The target is a lipocalin-like domain-containing protein from Filimonas.

Target sequence: MSVKKRLFTWMGIAAMGSFAFYACSKEEETTNGLEVYSQSVLGRWNVVYQGQFNNTDTTRDTIVGTDADFMDFGKNDTVMSNTILFGEDTSPFTILNVQRFLIGADTVHNASLVSGMLNLYIRQPLTDSTYTQWWVDLKKAD

Starting nanobody, numbered sequentially along the chain: QVQLVESGGGLVQAEGSLRLSCLVSGDSFRVALLGWYRQAPGKQREFVARIYRTTNIKYADSVRGRFTISKDNSKKTLYLQMGSLQPEDTAVYYCRLLLRNDYWGQGTQVTVSS

Structure prediction before any mutation:
Amino acid sequence: MSVKKRLFTWMGIAAMGSFAFYACSKEEETTNGLEVYSQSVLGRWNVVYQGQFNNTDTTRDTIVGTDADFMDFGKNDTVMSNTILFGEDTSPFTILNVQRFLIGADTVHNASLVSGMLNLYIRQPLTDSTYTQWWVDLKKAD
Amino acid sequence: QVQLVESGGGLVQAEGSLRLSCLVSGDSFRVALLGWYRQAPGKQREFVARIYRTTNIKYADSVRGRFTISKDNSKKTLYLQMGSLQPEDTAVYYCRLLLRNDYWGQGTQVTVSS
């Protein structure tokens, strides 16, 4: 029987234990990985660079972050932001997976999280081959 | 939700000066990327200057040394001080606020006579 008591108790599972155990093991590994990733996101992040571009522009303006530019992912499932991407904002957030967050009503993409660097963007399609993109490069604060 | 209202345009003789203002309504003025663009008759809109916070400033080459961008966070107002004006500076000048969305004012006419 699976160790997932709620599901198996209700179903009275006489189901094949090998499939149930495999599914449980897979779900635990996925959950642990996402929990570790989510813990890595928590806390204050300073903006290193941010910007907006259209992928057809040959000139891009990269804005160097200041001491006043940050995102702070709180344990209360809210993120405080002071960025071009979100303005001066406090919104609920949910980490859906290692590639996507919800912040307020927005789906935010994680390009990478490596060695205390977090890269986020929102891509808005315009046509099949063109888009605008808002992006921010963050460094974990101490 | 955000509104931009330009003022300060008008007719001026060459070598003269004007100061444009853009009053911004709405939140997050301090973190917005703010700028000025202009459009001369029969031409595409072109970049003039932009400011992030108070000190991260960029100018188009054609105006560098003659124009000064600044802002006042307490008044939520963006400024463009234009000096040494030439007939080629004649255009409608637009205030731009880039935050989450891209906002534009209705424009103010600047005419430089020879």
């Amino acid at each position: 029987m699976s160790v997932k008591k709620r599901l198996f108790t209700w179903m009275g599972i006489a189901a094949m234990g090998s499939f149930a155990f495999y599914a449980c093991s897979k779900e635990e590994e996925t959950t642990n990985g996402l929990e570790v990733y989510s813990q890595s996101v928590l806390g204050r992040w300073n903006v290193v660079y941010q910007g907006q571009f259209n992928n057809t522009d040959t000139t891009r303006d990269t804005i160097v972050g200041t001491d006043a530019d940050f995102m702070d992912f709180g344990k209360n499932d809210t993120v405080m932001s002071n960025t071009i991407l979100f303005g001066e904002d406090t919104s609920p957030f949910t980490i859906l997976n290692v590639q996507r967050f919800l912040i307020g009503a927005d789906t935010v993409h994680n390009a990478s999280l490596v060695s205390g660097m977090l890269n986020l963007y929102i891509r808005q399609p315009l046509t099949d081959s063109t888009y605008t993109q808002w992006w921010v490069d963050l460094k974990k604060a101490d | 939700q955000v509104q931009l209202v330009e003022s300060g345009g008008g007719l001026v003789q060459a070598e003269g000066s004007l100061r444009l203002s853009c009053l911004v309504s709405g939140d997050s003025f301090r973190v917005a990327l703010l700028g000025w663009y202009r459009q001369a008759p029969g031409k595409q809109r072109e970049f003039v200057a932009r400011i992030y916070r108070t000190t991260n400033i960029k100018y188009a080459d054609s105006v560098r040394g003659r124009f000064t961008i600044s802002k006042d966070n307490s008044k939520k107002t963006l400024y463009l001080q234009m000096g040494s004006l030439q007939p080629e500076d004649t255009a409608v000048y637009y205030c731009r606020l880039l935050l989450r969305n891209d906002y534009w004012g209705q424009g103010t006419q600047v005419t430089v006579s020879s």

All structures and binding outcomes here are computed predictions, not laboratory measurements.

## Mutant 1

Ser28→Asp + Arg100→Leu alters the starting nanobody, the initial baseline. In CDR1, Ser28 touches target Gly87 and hydrogen-bonds to the Glu88 backbone. In CDR3, Arg100 forms a salt bridge with target Asp106, and its backbone hydrogen-bonds to Trp134.

With these swaps, predicted binding gets much worse. The binder cannot be placed reliably, perhaps because Asp28 repels target Glu88 or because leucine cannot pair with Asp106.

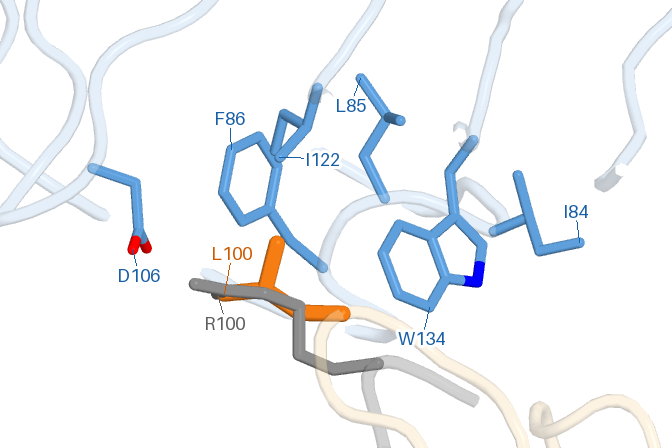
Arg100→Leu is shown near target Ile84, Asp106 and Trp134, with the old side chain gray, the new one orange and target residues blue. Throughout, dashed lines are the polar contacts of just the one model drawn; the text counts only contacts that most of the models share.

## Mutant 2

Val31→Arg + Arg53→Ser replaces a CDR1 valine resting on target Gly87 and a CDR2 arginine bonded to target Asp69 and the Ala68 backbone.

This mutant is predicted to bind less favorably than the baseline. Arg31 gains salt bridges to target Asp69 and Glu88, but Ser53 only grazes target Thr66, and binder Ser28 loses its contacts. The new charge pairs apparently fail to repay the losses.

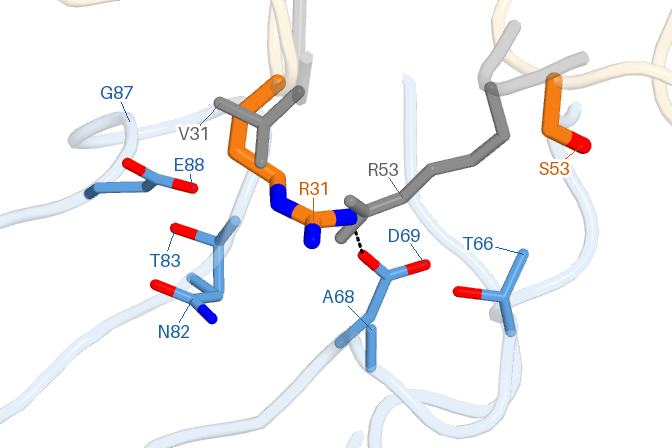
Val31→Arg + Arg53→Ser is shown with target Thr66, Ala68, Asp69, Gly87 and Glu88.

## Mutant 3

Arg50→Tyr + Leu98→Pro changes a CDR2 arginine paired with target Asp61 and a CDR3 leucine lying against target Gln52 and Trp134.

The predicted interaction is greatly weakened, and no dependable arrangement emerges. Tyrosine cannot keep the salt bridge, and proline may distort CDR3, so either could be responsible.

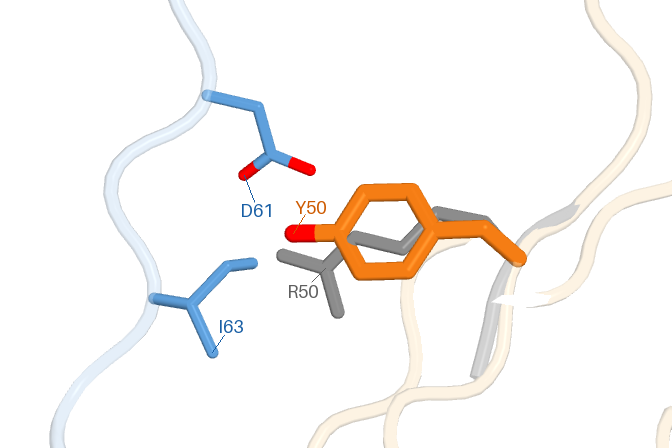
Arg50→Tyr is overlaid on the baseline pose beside target Asp61 and Ile63.

## Mutant 4

Ser28→Gly + Arg30→Ser affects CDR1, where Ser28 contacts target Gly87 and Glu88, and Arg30 forms a salt bridge with that same glutamate.

Computed scoring places the mutant below the baseline. Its position on the target is uncertain. Glycine may loosen the loop just as the charge pair is removed.

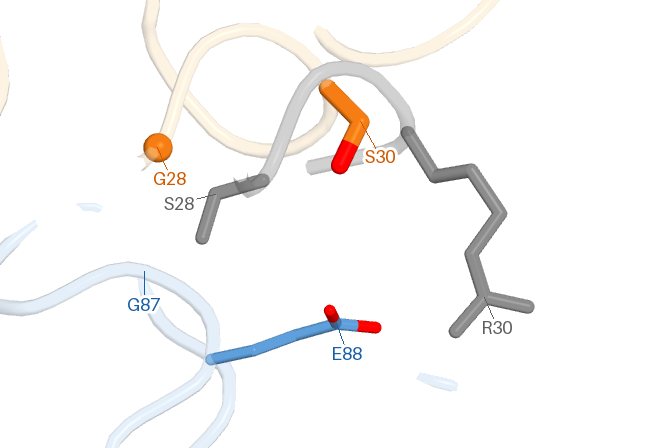
Ser28→Gly + Arg30→Ser is shown with target Gly87 and Glu88.

## Mutant 5

Lys58→Glu + Asp102→Glu changes one residue in CDR2 and one in CDR3, neither in steady contact with the target.

The predicted effect is to improve binding, and the mutant becomes the baseline. Glu58 still has no steady partner, and Glu102 only brushes target Trp134. Elsewhere, binder Leu33 and Tyr52 gain contacts with target Asp61 and Thr66, respectively, and binder Arg50 hydrogen-bonds to the target's Thr62 backbone. The swapped residues' own contacts do not explain the gain, which may be indirect.

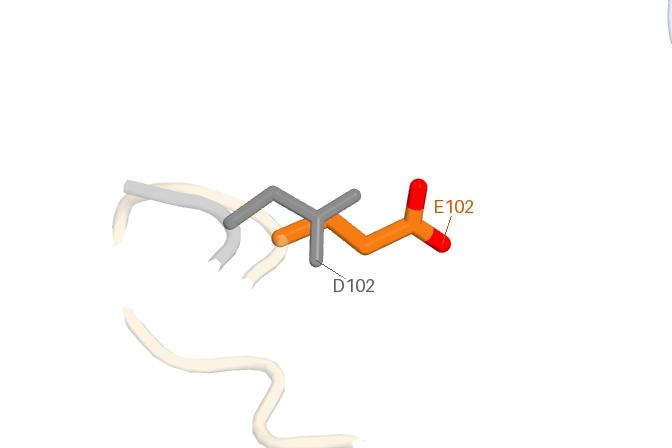
Asp102→Glu is shown with no target residue near enough to draw.

## Mutant 6

Arg30→Asn replaces the CDR1 arginine paired with target Glu88.

The swap is expected to leave the nanobody about as able to bind, and it is not kept. Asn30 makes only glancing contact with that glutamate, suggesting that the salt bridge is dispensable.

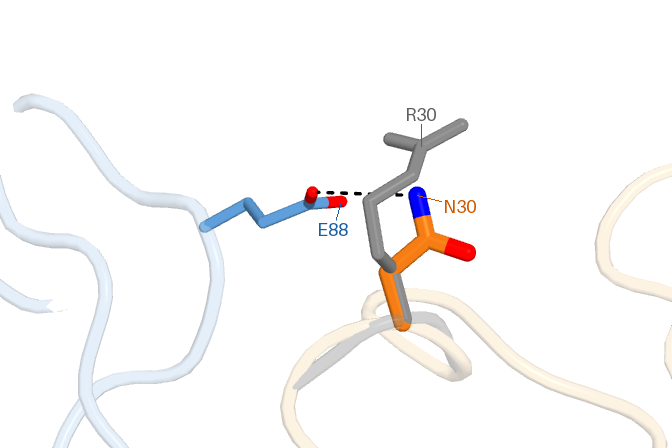
Arg30→Asn is shown with target Glu88.

## Mutant 7

Tyr52→Phe + Arg53→Tyr alters adjacent CDR2 residues. Tyr52 hydrogen-bonds to target Gln50 and Asp69 and lies against Ile63, Thr66 and Ile84, while Arg53 engages target Ala68 and Asp69.

With this pair, predicted binding gets much worse, and the complex has no reliable geometry. Both the hydroxyl and the positive charge disappear, possibly leaving target Asp69 without a partner.

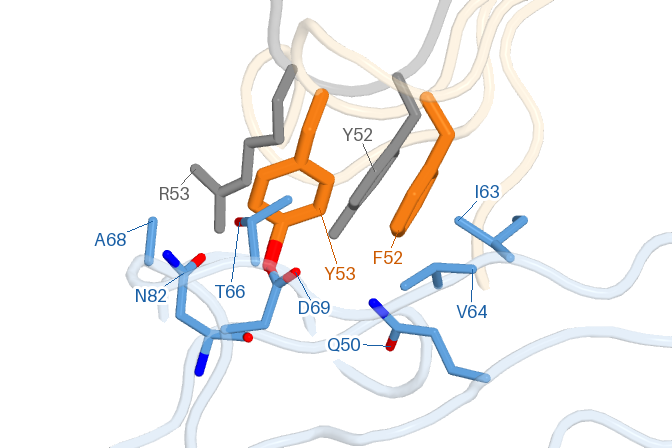
Tyr52→Phe + Arg53→Tyr is shown with target Gln50, Ile63, Ala68 and Asp69.

## Mutant 8

Leu33→Arg + Glu102→Tyr replaces a CDR1 leucine seated against target Asp61 and Ile63, and the glutamate that brushes target Trp134.

In the modelled complex, this mutant binds far less favorably than the baseline and finds no convincing placement. Arginine may fit poorly beside target Ile63 despite the nearby aspartate, although Tyr102 could also contribute.

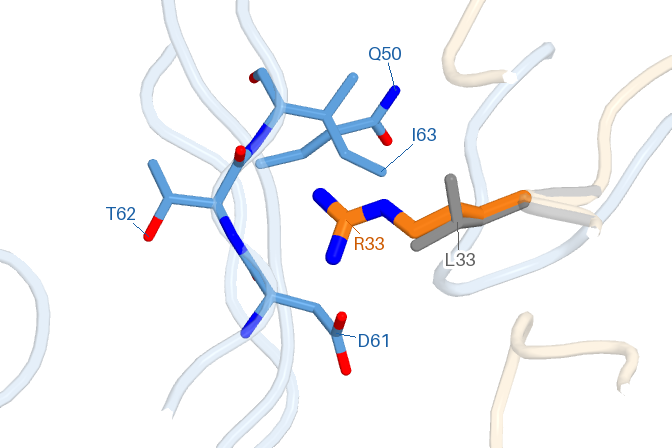
Leu33→Arg is overlaid on the baseline pose near target Gln50, Asp61, Thr62 and Ile63.

## Mutant 9

Leu33→Asp changes only the leucine that meets target Asp61 and Ile63.

The modelled interaction is greatly weakened, leaving no trustworthy contacts. Aspartate probably sacrifices hydrophobic packing while setting one negative charge beside another.

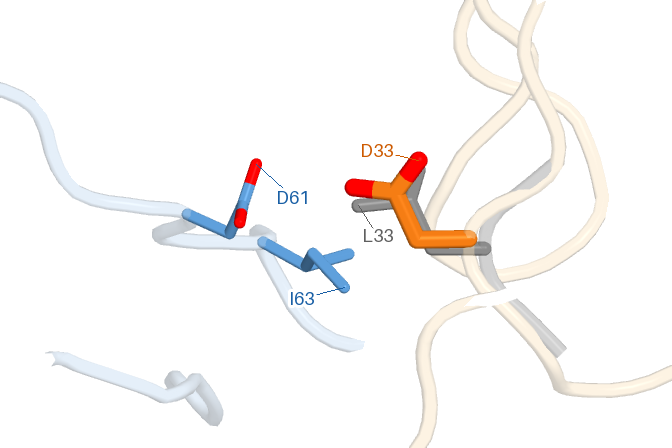
Leu33→Asp is overlaid on the baseline pose beside target Asp61 and Ile63.

## Mutant 10

Tyr52→His puts a smaller ring where tyrosine hydrogen-bonds to target Gln50 and Asp69 and touches Ile63, Thr66 and Ile84.

Computed scoring places this mutant above the baseline, which it replaces. His52 keeps both isoleucine contacts but neither hydrogen bond. Binder Arg53 now reaches target Thr66, while binder Leu98 loses target Trp134. Ring packing seems to matter more here than the hydroxyl's bonds, though the contacts do not fully explain the gain.

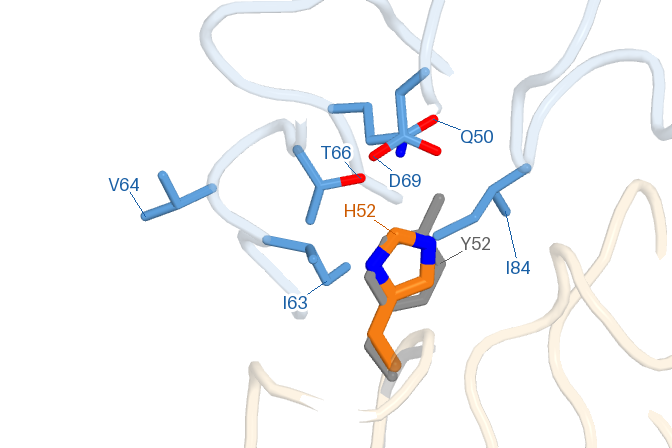
Tyr52→His is shown with target Gln50, Ile63, Thr66, Asp69 and Ile84.

## Mutant 11

Leu99→Tyr enlarges a CDR3 side chain that rests on target Ile84.

The predicted effect is to reduce binding sharply, and the binder's placement becomes uncertain. The long, rigid tyrosine may not fit the space that leucine fills.

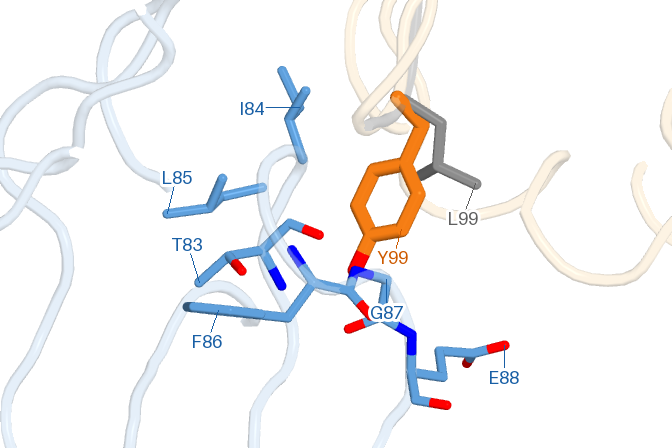
Leu99→Tyr is overlaid on the baseline pose along target Thr83 to Glu88.

## Mutant 12

Asn101→Arg lengthens a CDR3 residue in faint contact with target Trp134.

The swap is expected to leave the nanobody about as able to bind, and it is not kept. Binder Arg101 and Leu98 both settle against the tryptophan, so extra contact there appears to add little.

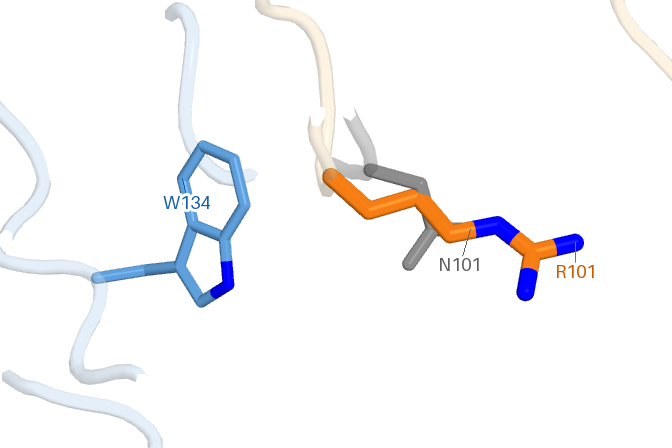
Asn101→Arg is shown with target Trp134.

## Mutant 13

His52→Asp replaces the CDR2 ring lying against target Ile63 and Ile84.

With this swap, predicted binding gets much worse, and no clear binding mode remains. A short, charged side chain is probably a poor partner for two isoleucines and may also repel target Asp69.

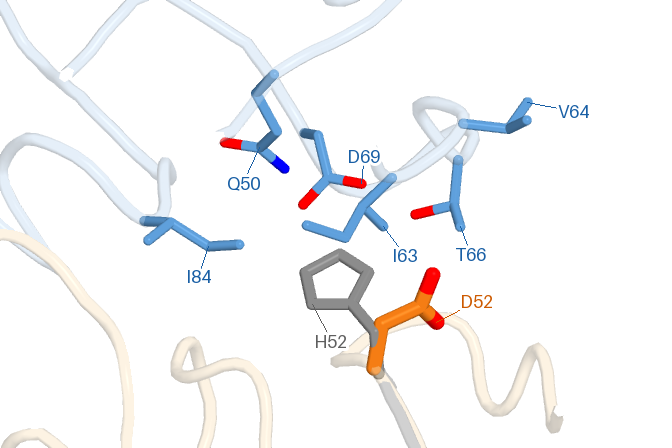
His52→Asp is overlaid on the baseline pose near target Ile63, Asp69 and Ile84.

## Mutant 14

Leu33→Trp puts a large aromatic group where leucine meets target Asp61 and Ile63.

The mutant is predicted to bind far less favorably than the baseline and cannot be positioned with confidence. Together with the aspartate and arginine mutants, this suggests that the site needs moderate size as well as nonpolar character.

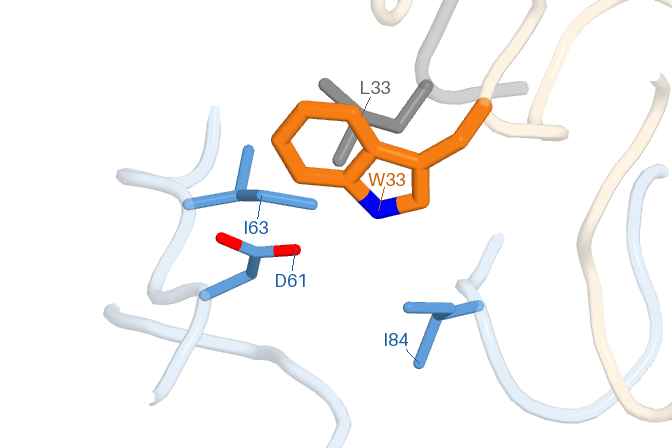
Leu33→Trp is shown with target Asp61, Ile63 and Ile84.

## Mutant 15

Arg100→Lys exchanges positive residues in CDR3. In the baseline, Arg100 pairs with target Asp106, and its backbone hydrogen-bonds to target Trp134 and the Ile84 backbone.

The predicted interaction is strengthened, and the mutant becomes the baseline. Lys100 keeps the bond to target Ile84, gives up the other two and lies against target Phe86. Binder Ser28 gains packing with target Glu88, and binder Leu98 regains target Trp134. Lysine's slimmer chain may suit the phenylalanine surface and let the loop settle.

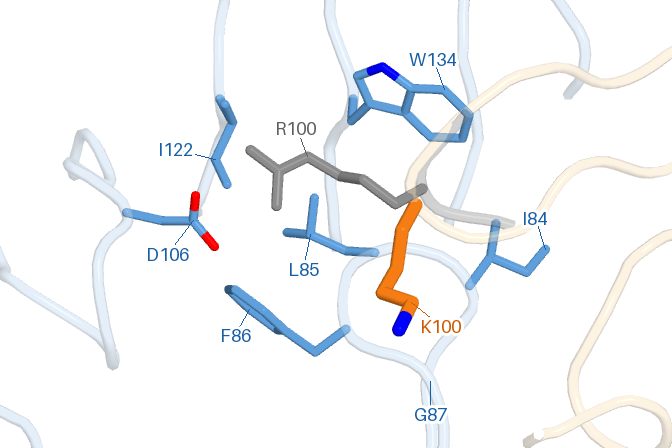
Arg100→Lys is shown with target Ile84, Phe86, Asp106 and Trp134.

## Mutant 16

Asn101→Gln adds one methylene to the CDR3 residue that skims target Trp134.

Computed scoring places the mutant roughly level with the baseline, which is retained. Gln101 has no steady target contact, and binder Val31 loses target Thr83. As with arginine, position 101 appears to contribute little.

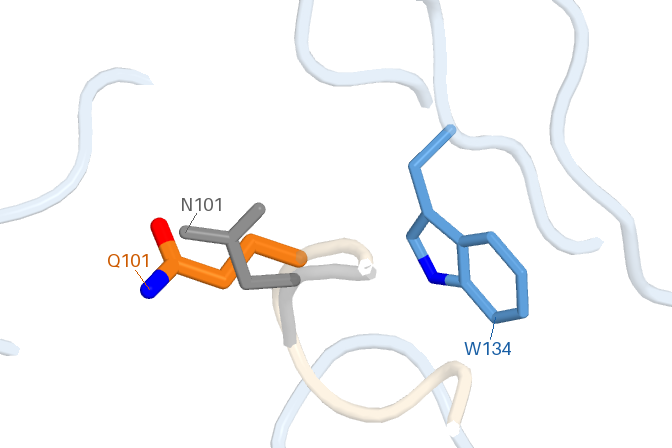
Asn101→Gln is shown with target Trp134.

## Final design

The best design carries Tyr52→His + Lys58→Glu + Arg100→Lys + Asp102→Glu. It is predicted to bind far better than the starting nanobody, through a confidently modelled interface.

Final sequence: QVQLVESGGGLVQAEGSLRLSCLVSGDSFRVALLGWYRQAPGKQREFVARIHRTTNIEYADSVRGRFTISKDNSKKTLYLQMGSLQPEDTAVYYCRLLLKNEYWGQGTQVTVSS

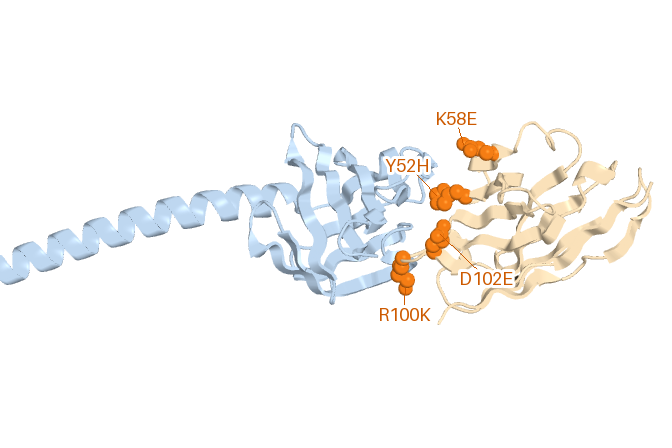
The whole final complex shows the target in pale blue, the binder in pale orange and side chains that differ from the start as orange spheres.

The predictions favor close packing over target Ile63 and Ile84, supplied by leucines at binder positions 33 and 99 and a compact histidine ring at 52. At position 100 they prefer lysine to arginine, with its chain against target Phe86 and its backbone bonded to Ile84. Binder Leu98 extends the packing to target Gln52 and Trp134, while binder Ser28 and Val31 cover target Gly87 and Glu88.

Around this center, binder Arg50 and Arg96 pair with target Asp61, and binder Arg53 with target Asp69. These charges look worth keeping, although none is tested alone. Glutamates at 58 and 102 are favored as a pair, and positions 30 and 101 tolerate the single swaps tried.

The predictions argue against aspartate at 33 or 52, tryptophan at 33 and tyrosine at 99. Overall, they reward side chains that fit the target's nonpolar patch more consistently than they reward additional salt bridges or hydrogen bonds.